# Designing a minibinder for the 2-amino-4-ketopentanoate thiolase alpha subunit

The target is the 2-amino-4-ketopentanoate thiolase alpha subunit.

Target sequence: MSEKCKKDDWVEIHYVVLEARERTGDIPEDTRKVPLECWIKGWAEKEGTVGEEVTIRTPANRYVKGTLTRINPEYTHTFGPCASELSAIGQELRATLKEGK

Starting binder sequence: SMLKERAELMINHVENNIANPQTPDNYKAAYRDMISALQELKANPVERIIKRFSRRMISFLERLIAEGKGMSPEMKRKYRNNIREYRDVLAQ

This is the structural model for those sequences.
């Protein structure tokens, strides 16, 4: 049974900002390609079904479309930074320090 | 290199946390510090700034784990992994 949200439910969506993928040159610097993904929480603009596209309004009053992943997620502490993006930043930092040596 | 783009995405994400009226005031201050750290990193990603950012990130994540009521064991594990990763940056 697919979960459904109602208008103004607190929800989480997922979207991809940069795909893992298309090369920008013949020899990529980075042999591991990590998409730039985002999980964002906000209030649903209309009824929607988990797994389908919805539009939300964020606390910063921005409208964002993405795939509905969770309805009524925990509000305060699950707003922390995205762990996979923190890992990606860490990889970049290690690489930068290595090159600077 | 995608460092600036990733830092900017994270800044936007943290801004939503600050704008959320249910976020406790003391966490809003920590989130503003994290934005400052990300902006500093984005502007000048040299060794001193990278290591300062890494120390600030570790402290921030340790606070979230210690004070994060309702945080799942899985999320705590992911943040502990992040802490290890940033300690590795400091060891460079």
């Amino acid at each position: 049974m697919s979960e459904k949200c109602k208008k103004d439910d607190w929800v989480e969506i997922h979207y991809v900002v940069l795909e893992a993928r298309e090369r920008t040159g013949d020899i990529p610097e980075d042999t591991r390609k990590v998409p730039l993904e985002c999980w964002i929480k906000g209030w649903a603009e209309k009824e929607g079904t988990v797994g389908e596209e919805v539009t939300i309004r964020t606390p910063a009053n921005r409208y964002v479309k993405g795939t509905l992943t969770r309805i009524n997620p925990e509000y305060t502490h699950t707003f922390g930074p995205c762990a996979s993006e923190l890992s990606a930043i860490g990889q970049e930092l290690r690489a930068t320090l290595k090159e600077g040596k | 290199s995608m460092l600036k783009e990733r830092a900017e995405l994270m800044i936007n994400h943290v801004e939503n946390n600050i704008a959320n009226p249910q976020t406790p005031d003391n966490y809003k201050a920590a989130y503003r510090d994290m934005i400052s750290a990300l902006q500093e990193l984005k502007a000048n990603p040299v060794e001193r700034i990278i290591k300062r950012f890494s120390r600030r990130m570790i402290s921030f994540l340790e606070r979230l784990i210690a004070e994060g009521k309702g945080m799942s064991p899985e999320m705590k594990r992911k943040y502990r992994n992040n802490i290890r990763e940033y300690r590795d940056v400091l060891a460079q």

All structures and binding changes here are computational predictions, not laboratory measurements.

## Along the target's C-terminal helix

Trial 1: What does G68T/Y86G do to the starting binder? Its loop residue G68 has no stable contact, while Y86, in helix 4, rests against target L86 and G90 and hydrogen-bonds to their backbone.

Prediction: The calculation disfavors the pair. T68 reaches target F79, but G86 loses the tyrosine's contacts, and binder V89 and Q92 also lose theirs. Removing the ring probably costs more than the threonine adds.

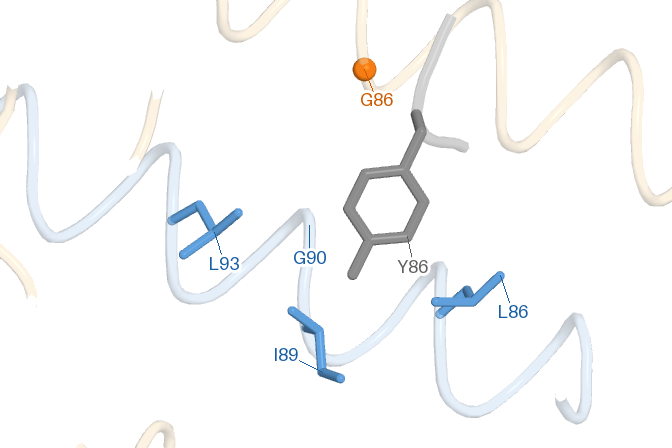
Y86G, with the old side chain in gray, the new residue in orange, and target L86, I89, G90 and L93 in blue. Dashes in these pictures mark polar contacts in a single prediction; a bond that most other predictions lack is treated as absent in the text.

Trial 2: What about E85H, next door? Binder E85 hydrogen-bonds to target S87 and, through its own backbone, to target R94.

Prediction: This is predicted to diminish binding. H85 touches target S87 and bonds to R94, but the S87 hydrogen bond disappears. A negative charge may better suit a spot near that arginine.

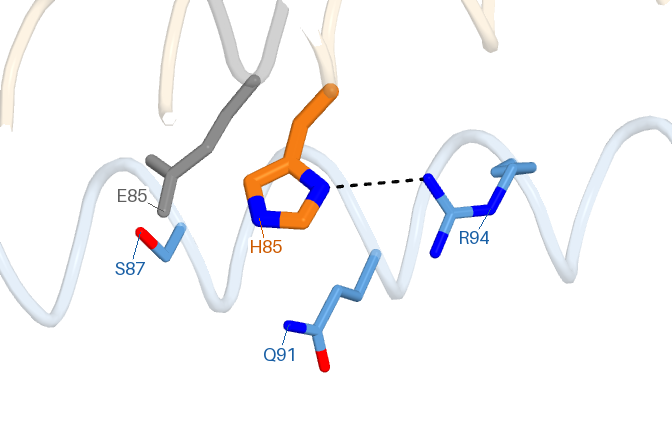
E85H beside target S87, Q91 and R94.

Trial 3: How does R6V/Y31S/N82M fare? In binder helix 1, R6 touches target L36, A88 and I89 and forms a salt bridge with target E85. Y31, in helix 2, has no lasting contact, and N82, in helix 4, hydrogen-bonds to target A83 and S87.

Prediction: The set is predicted to be neutral, so the starting sequence remains the working design. V6 keeps the same neighbors without the salt bridge, S31 grazes target F79, and M82 lies against target L86 and S87. Nonpolar packing may offset the lost polar bonds.

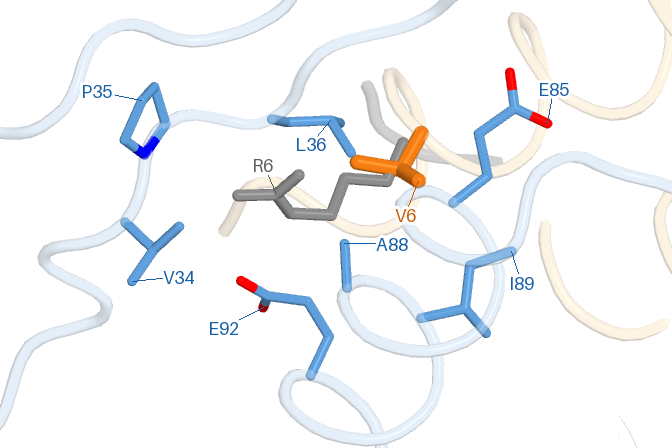
R6V among target L36, E85, A88 and I89.

Trial 4: What happens with R6L/N20F? This replaces the same salt-bridging arginine, along with an asparagine in the loop after helix 1 that touches target Y75.

Prediction: The pair is predicted to improve binding and joins the working design. L6 sits against target A88 and I89, while F20 reaches target W10 and P59 as well as Y75. Both plausibly suit their hydrophobic surroundings, though their contributions cannot be separated.

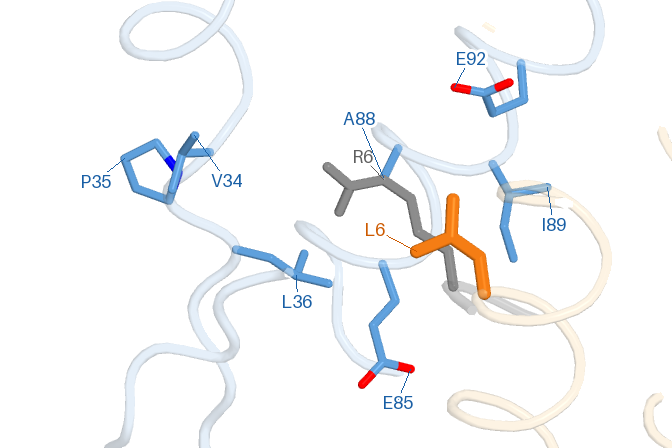
R6L with target L36, E85, A88 and I89.

Trial 5: What follows from L9N/M10I/E47Y? In helix 1, L9 touches target V17 and E85, and M10 meets target P81, L86 and I89. E47, in helix 3, lies against target L97.

Prediction: A large predicted loss follows. The binder cannot be placed reliably, so there are no new contacts to interpret. Disturbing neighboring hydrophobic residues on helix 1 is one possible cause.

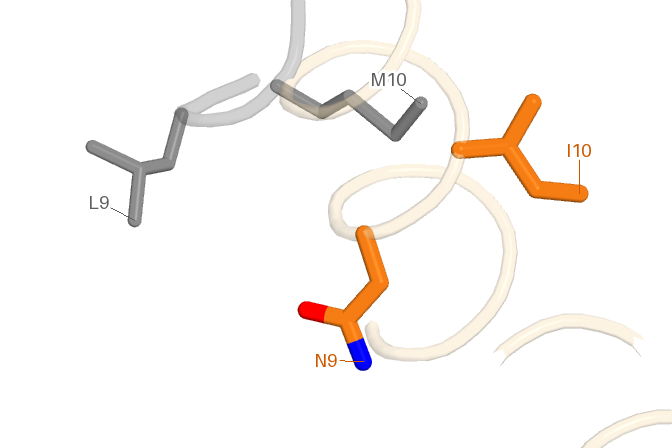
M10I and L9N, with the earlier binder superimposed on the new pose.

Trial 6: And M10W alone? Tryptophan replaces the methionine lying against target P81, L86 and I89.

Prediction: It is predicted to be deleterious. The binder docks differently, with W10 only brushing target F79. The rigid double ring is probably too bulky for the original site.

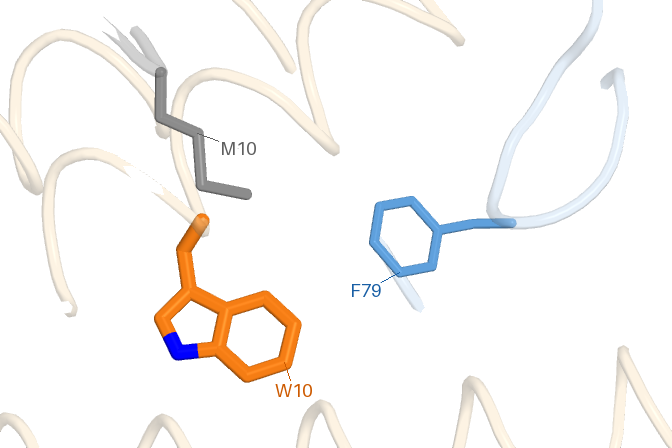
M10W near target F79, with the earlier binder overlaid on the new pose.

Trial 7: What does S54Y do in helix 3, where the serine just reaches target L93?

Prediction: Predicted binding hardly changes, and the mutation is dropped. Y54 contacts target G90 and L93 and hydrogen-bonds to the backbone of G90 and R94. Binder M57 and F60 lose contacts farther along helix 3, which may cancel the benefit.

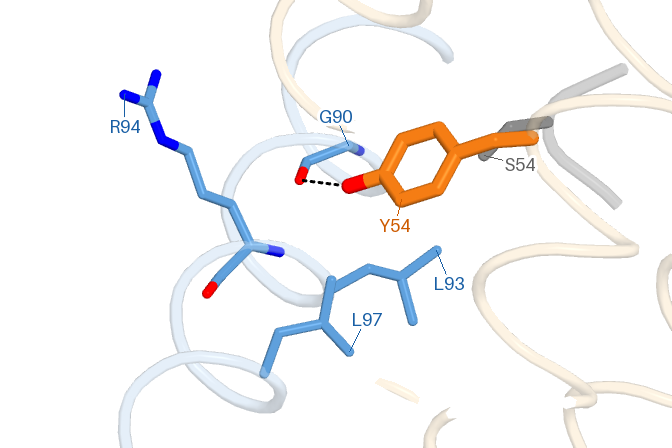
S54Y facing target G90, L93, R94 and L97.

## Helix 1 and its flanking loops

Trial 8: How about M2N/M10A/V14F? At the binder's N terminus, M2 touches target E92. M10 still meets target P81, L86 and I89, while binder V14 has no stable partner.

Prediction: The calculation favors this set, and all three mutations carry forward. N2 touches target L18 and hydrogen-bonds to target T24 and the backbone of E22. A10 only skims target I89, and F14 picks up target P81. The polar bonds may secure the terminus while the ring takes over part of methionine's role, but neither effect is isolated.

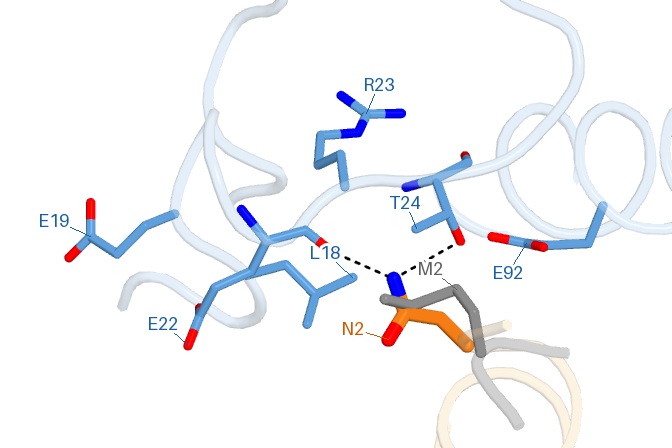
M2N beside target L18, E22, T24 and E92.

Trial 9: What is the effect of F20D/K78R? Binder F20 rests on target W10 and Y75, and K78, in helix 4, touches target A83.

Prediction: The pair is predicted to impair binding severely. D20 keeps target W10 and forms a salt bridge with target K41, but loses Y75. R78 still meets target A83, while the binder's N-terminal contacts rearrange. A salt bridge seems a poor substitute for aromatic packing here, although R78 may share responsibility.

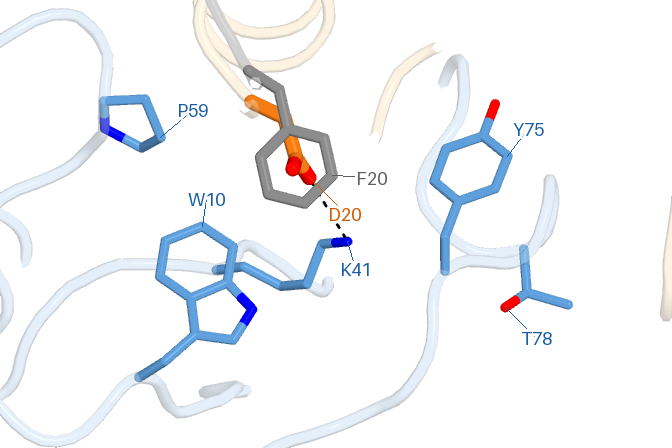
F20D among target W10, K41, P59 and Y75.

Trial 10: Where does A7I/A10P/S59A lead? Binder A10 lightly contacts target I89, while A7 in helix 1 and S59 in helix 3 have no regular partners.

Prediction: It leads to a predicted loss. P10 meets target P81 and I89, I7 grazes that isoleucine, and A59 stays uninvolved. Proline lacks the backbone hydrogen a helix needs, so distortion could explain why binder S1 and N2 lose contacts.

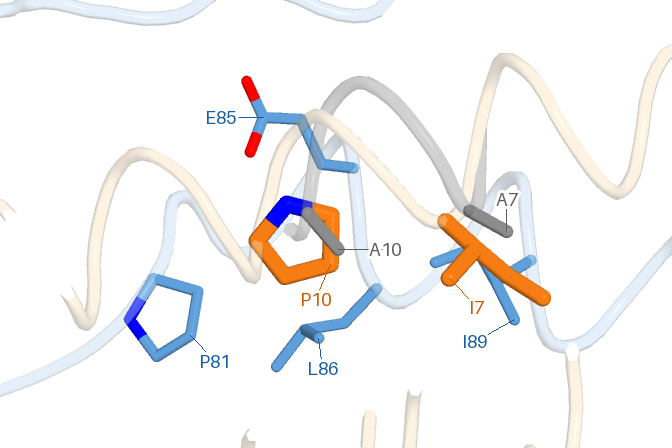
A10P and A7I near target P81, E85, L86 and I89.

Trial 11: What does N16D change? Late in helix 1, the asparagine touches target T58 and P59, hydrogen-bonding to T58 and the backbone of target A60.

Prediction: The mutation is predicted to boost binding and enters the working design. D16 preserves those contacts and adds a salt bridge with target R62. Aspartate has nearly the same shape as asparagine, so the complementary charge is the likely reason.

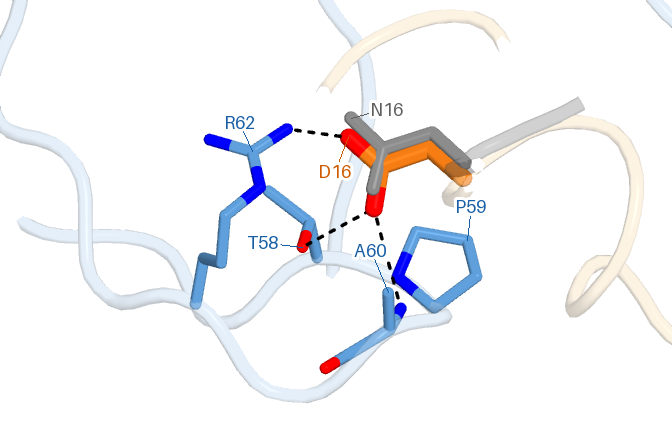
N16D with target T58, P59, A60 and R62.

## Around the target's Y75–P81 loop and nearby strands

Trial 12: What comes of Y27F, which removes the hydroxyl from a helix 2 tyrosine resting on target H77?

Prediction: The change is predicted to be neutral and is not kept. F27 makes only marginal contact with target H77. Binder Y31 loses its hydrogen bond to the target T78 backbone while binder N17 gains one, perhaps an even trade.

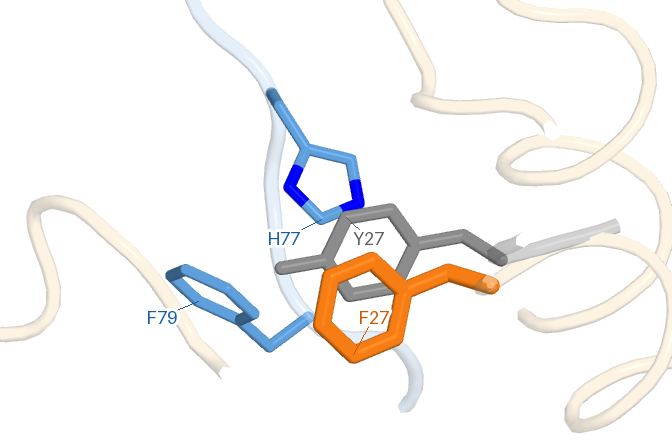
Y27F near target H77 and F79.

Trial 13: How does the design respond to H13E/S36K? In helix 1, H13 touches target I40 and P81 and hydrogen-bonds to target E85. S36, in helix 2, has no persistent contact.

Prediction: The calculation strongly disfavors the pair. The binder shifts to another pose, where E13 grazes target T76 and K36 lies against target R94, a like charge. Unfavorable charge placement may contribute, but this trial cannot assign it to either mutation.

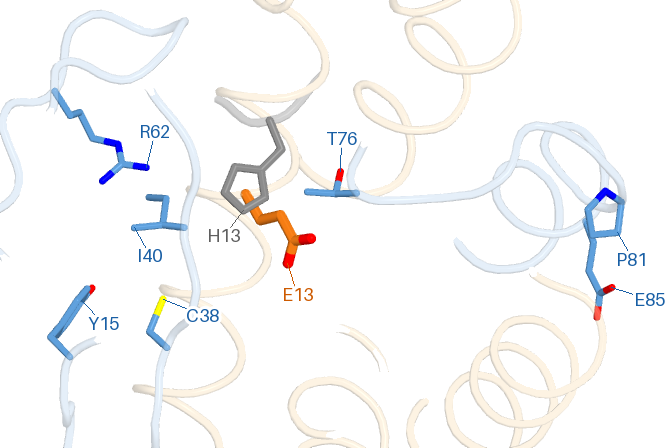
H13E with target I40, T76, P81 and E85.

Trial 14: What about E15Y, at a helix 1 position that only brushes target A60?

Prediction: It is predicted to be highly deleterious, and no dependable binding pose emerges. The glutamate's sparse contact does not explain so large an effect.

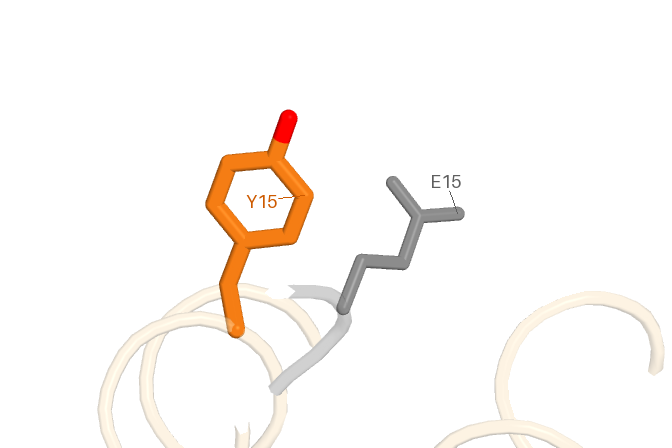
E15Y, with the earlier binder superimposed on the new pose.

Trial 15: What does H13E/Y27F/G68A do? Binder H13 contacts target I40, P81 and E85, Y27 rests on target H77, and loop residue G68 just reaches target F79.

Prediction: Computed binding stays about level, and the working design stands. E13 keeps target P81 but sits near the like-charged target E85. F27 loses contact, while A68 settles against target F79, possibly compensating. Since H13E is tolerated here, S36K or its pairing with H13E becomes the likelier cause in trial 13.

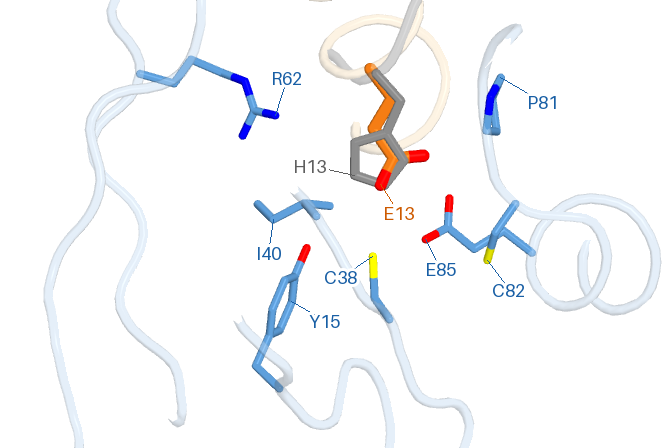
H13E amid target I40, R62, P81 and E85.

Trial 16: And H13E/Y27F/A37S? The same histidine by target E85 and tyrosine by target H77 change, now with A37, a helix 2 residue lacking stable target contact.

Prediction: This too is predicted to be neutral and is set aside. Neither F27 nor S37 engages the target. E13 touches target P81 and hydrogen-bonds to the target C82 backbone, which may balance repulsion from target E85.

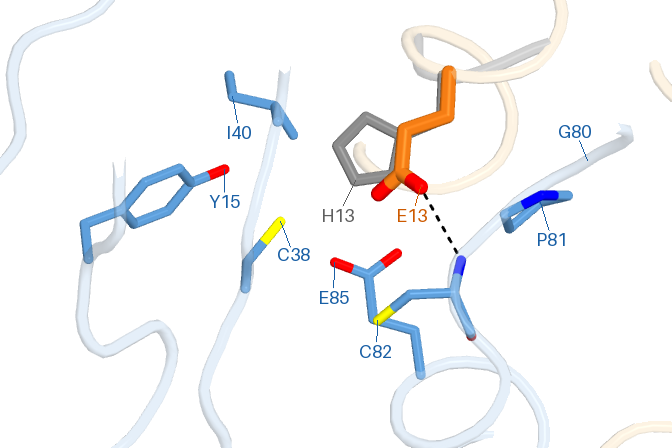
H13E beside target P81, C82 and E85.

Trial 17: What results from H13I/F14L/K78W? Binder H13 meets target I40, P81 and E85, F14 covers target G80 and P81, and K78 touches target A83.

Prediction: The result is a steep predicted loss, with the binder repositioned. I13 and L14 now contact target F79, while W78 reaches target E37, C38, W39, T78 and F79. Altered packing around target P81, extra bulk by A83, or both may undermine the original fit.

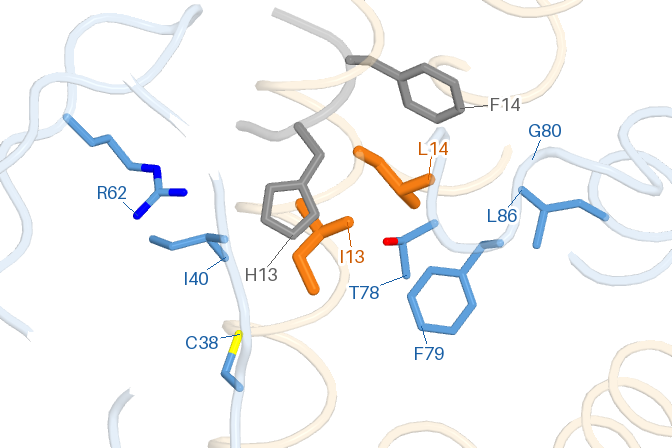
H13I and F14L near target T78, F79 and G80.

Trial 18: How does N2Q/A19L/K78W turn out? Binder N2 hydrogen-bonds to target E22, T24 and E92. A19, ending helix 1, lies against target P59 and A60, and K78 meets target A83.

Prediction: The set is predicted to diminish binding sharply, leaving no trustworthy pose. Every replacement is larger, so crowding is plausible. K78W appears in two large predicted losses, but is not tested alone.

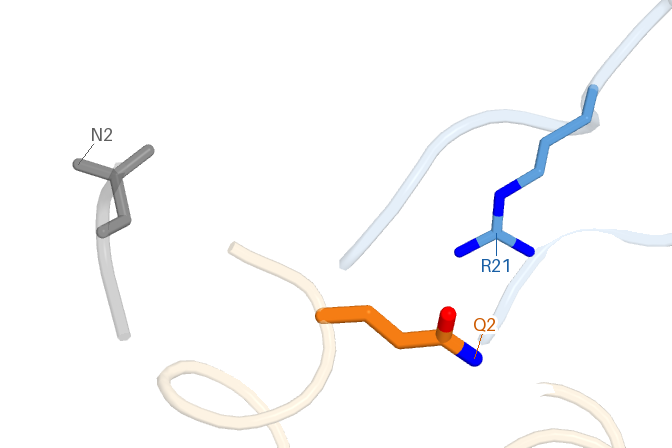
N2Q near target R21, with the earlier binder overlaid on the new pose.

Trial 19: What happens with H13E/M75L? Binder H13 contacts target I40, P81 and E85, while M75, in helix 4, has no consistent partner.

Prediction: The calculation shows no real preference, and the pair is not adopted. E13 again touches target P81 close to E85, and L75 skims target F79. As in trials 15 and 16, the histidine's hydrogen bond appears dispensable.

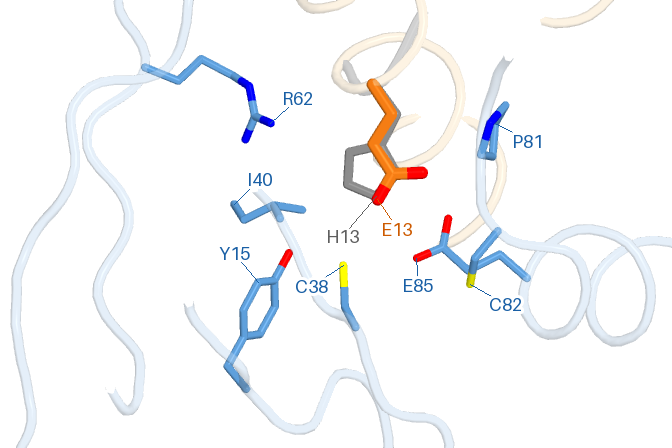
H13E with target I40, P81, C82 and E85.

## The interface as a whole

The best design is the one from trial 11, carrying M2N/R6L/M10A/V14F/N16D/N20F. It is predicted to bind far better than the starting design, with a confidently modelled interface.

Final binder sequence: SNLKELAELAINHFEDNIAFPQTPDNYKAAYRDMISALQELKANPVERIIKRFSRRMISFLERLIAEGKGMSPEMKRKYRNNIREYRDVLAQ

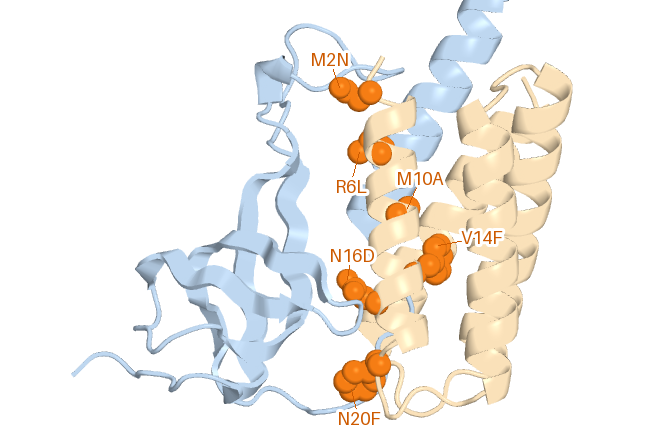
The final complex, with the target in pale blue, the binder in pale orange, and side chains that differ from the start as orange spheres.

The predictions favor a binder that covers the hydrophobic face of the target's C-terminal helix, including L86, I89 and L93. Binder L3, L6, I50, M57 and Y86 help supply that cover. Keeping the tyrosine at binder position 86 appears useful, and at position 85 glutamate is preferred to histidine beside target S87.

Along helix 1 and its loops, the clearest preference is for aspartate at position 16, facing target R62. The other favored choices come in groups. One pairs leucine at 6 with an aromatic ring at 20, against target W10, P59 and Y75. The other combines a hydrogen-bonding asparagine at 2, near target T24, with a small residue at 10 and phenylalanine at 14, over target P81.

Binder positions 13, 27 and 54 tolerate some change without a predicted gain. The calculations argue directly against tryptophan at 10 and tyrosine at 15. With less certainty, because the mutations come in combinations, they also favor keeping position 9 hydrophobic and avoiding proline at 10, aspartate at 20, lysine at 36 and tryptophan at 78.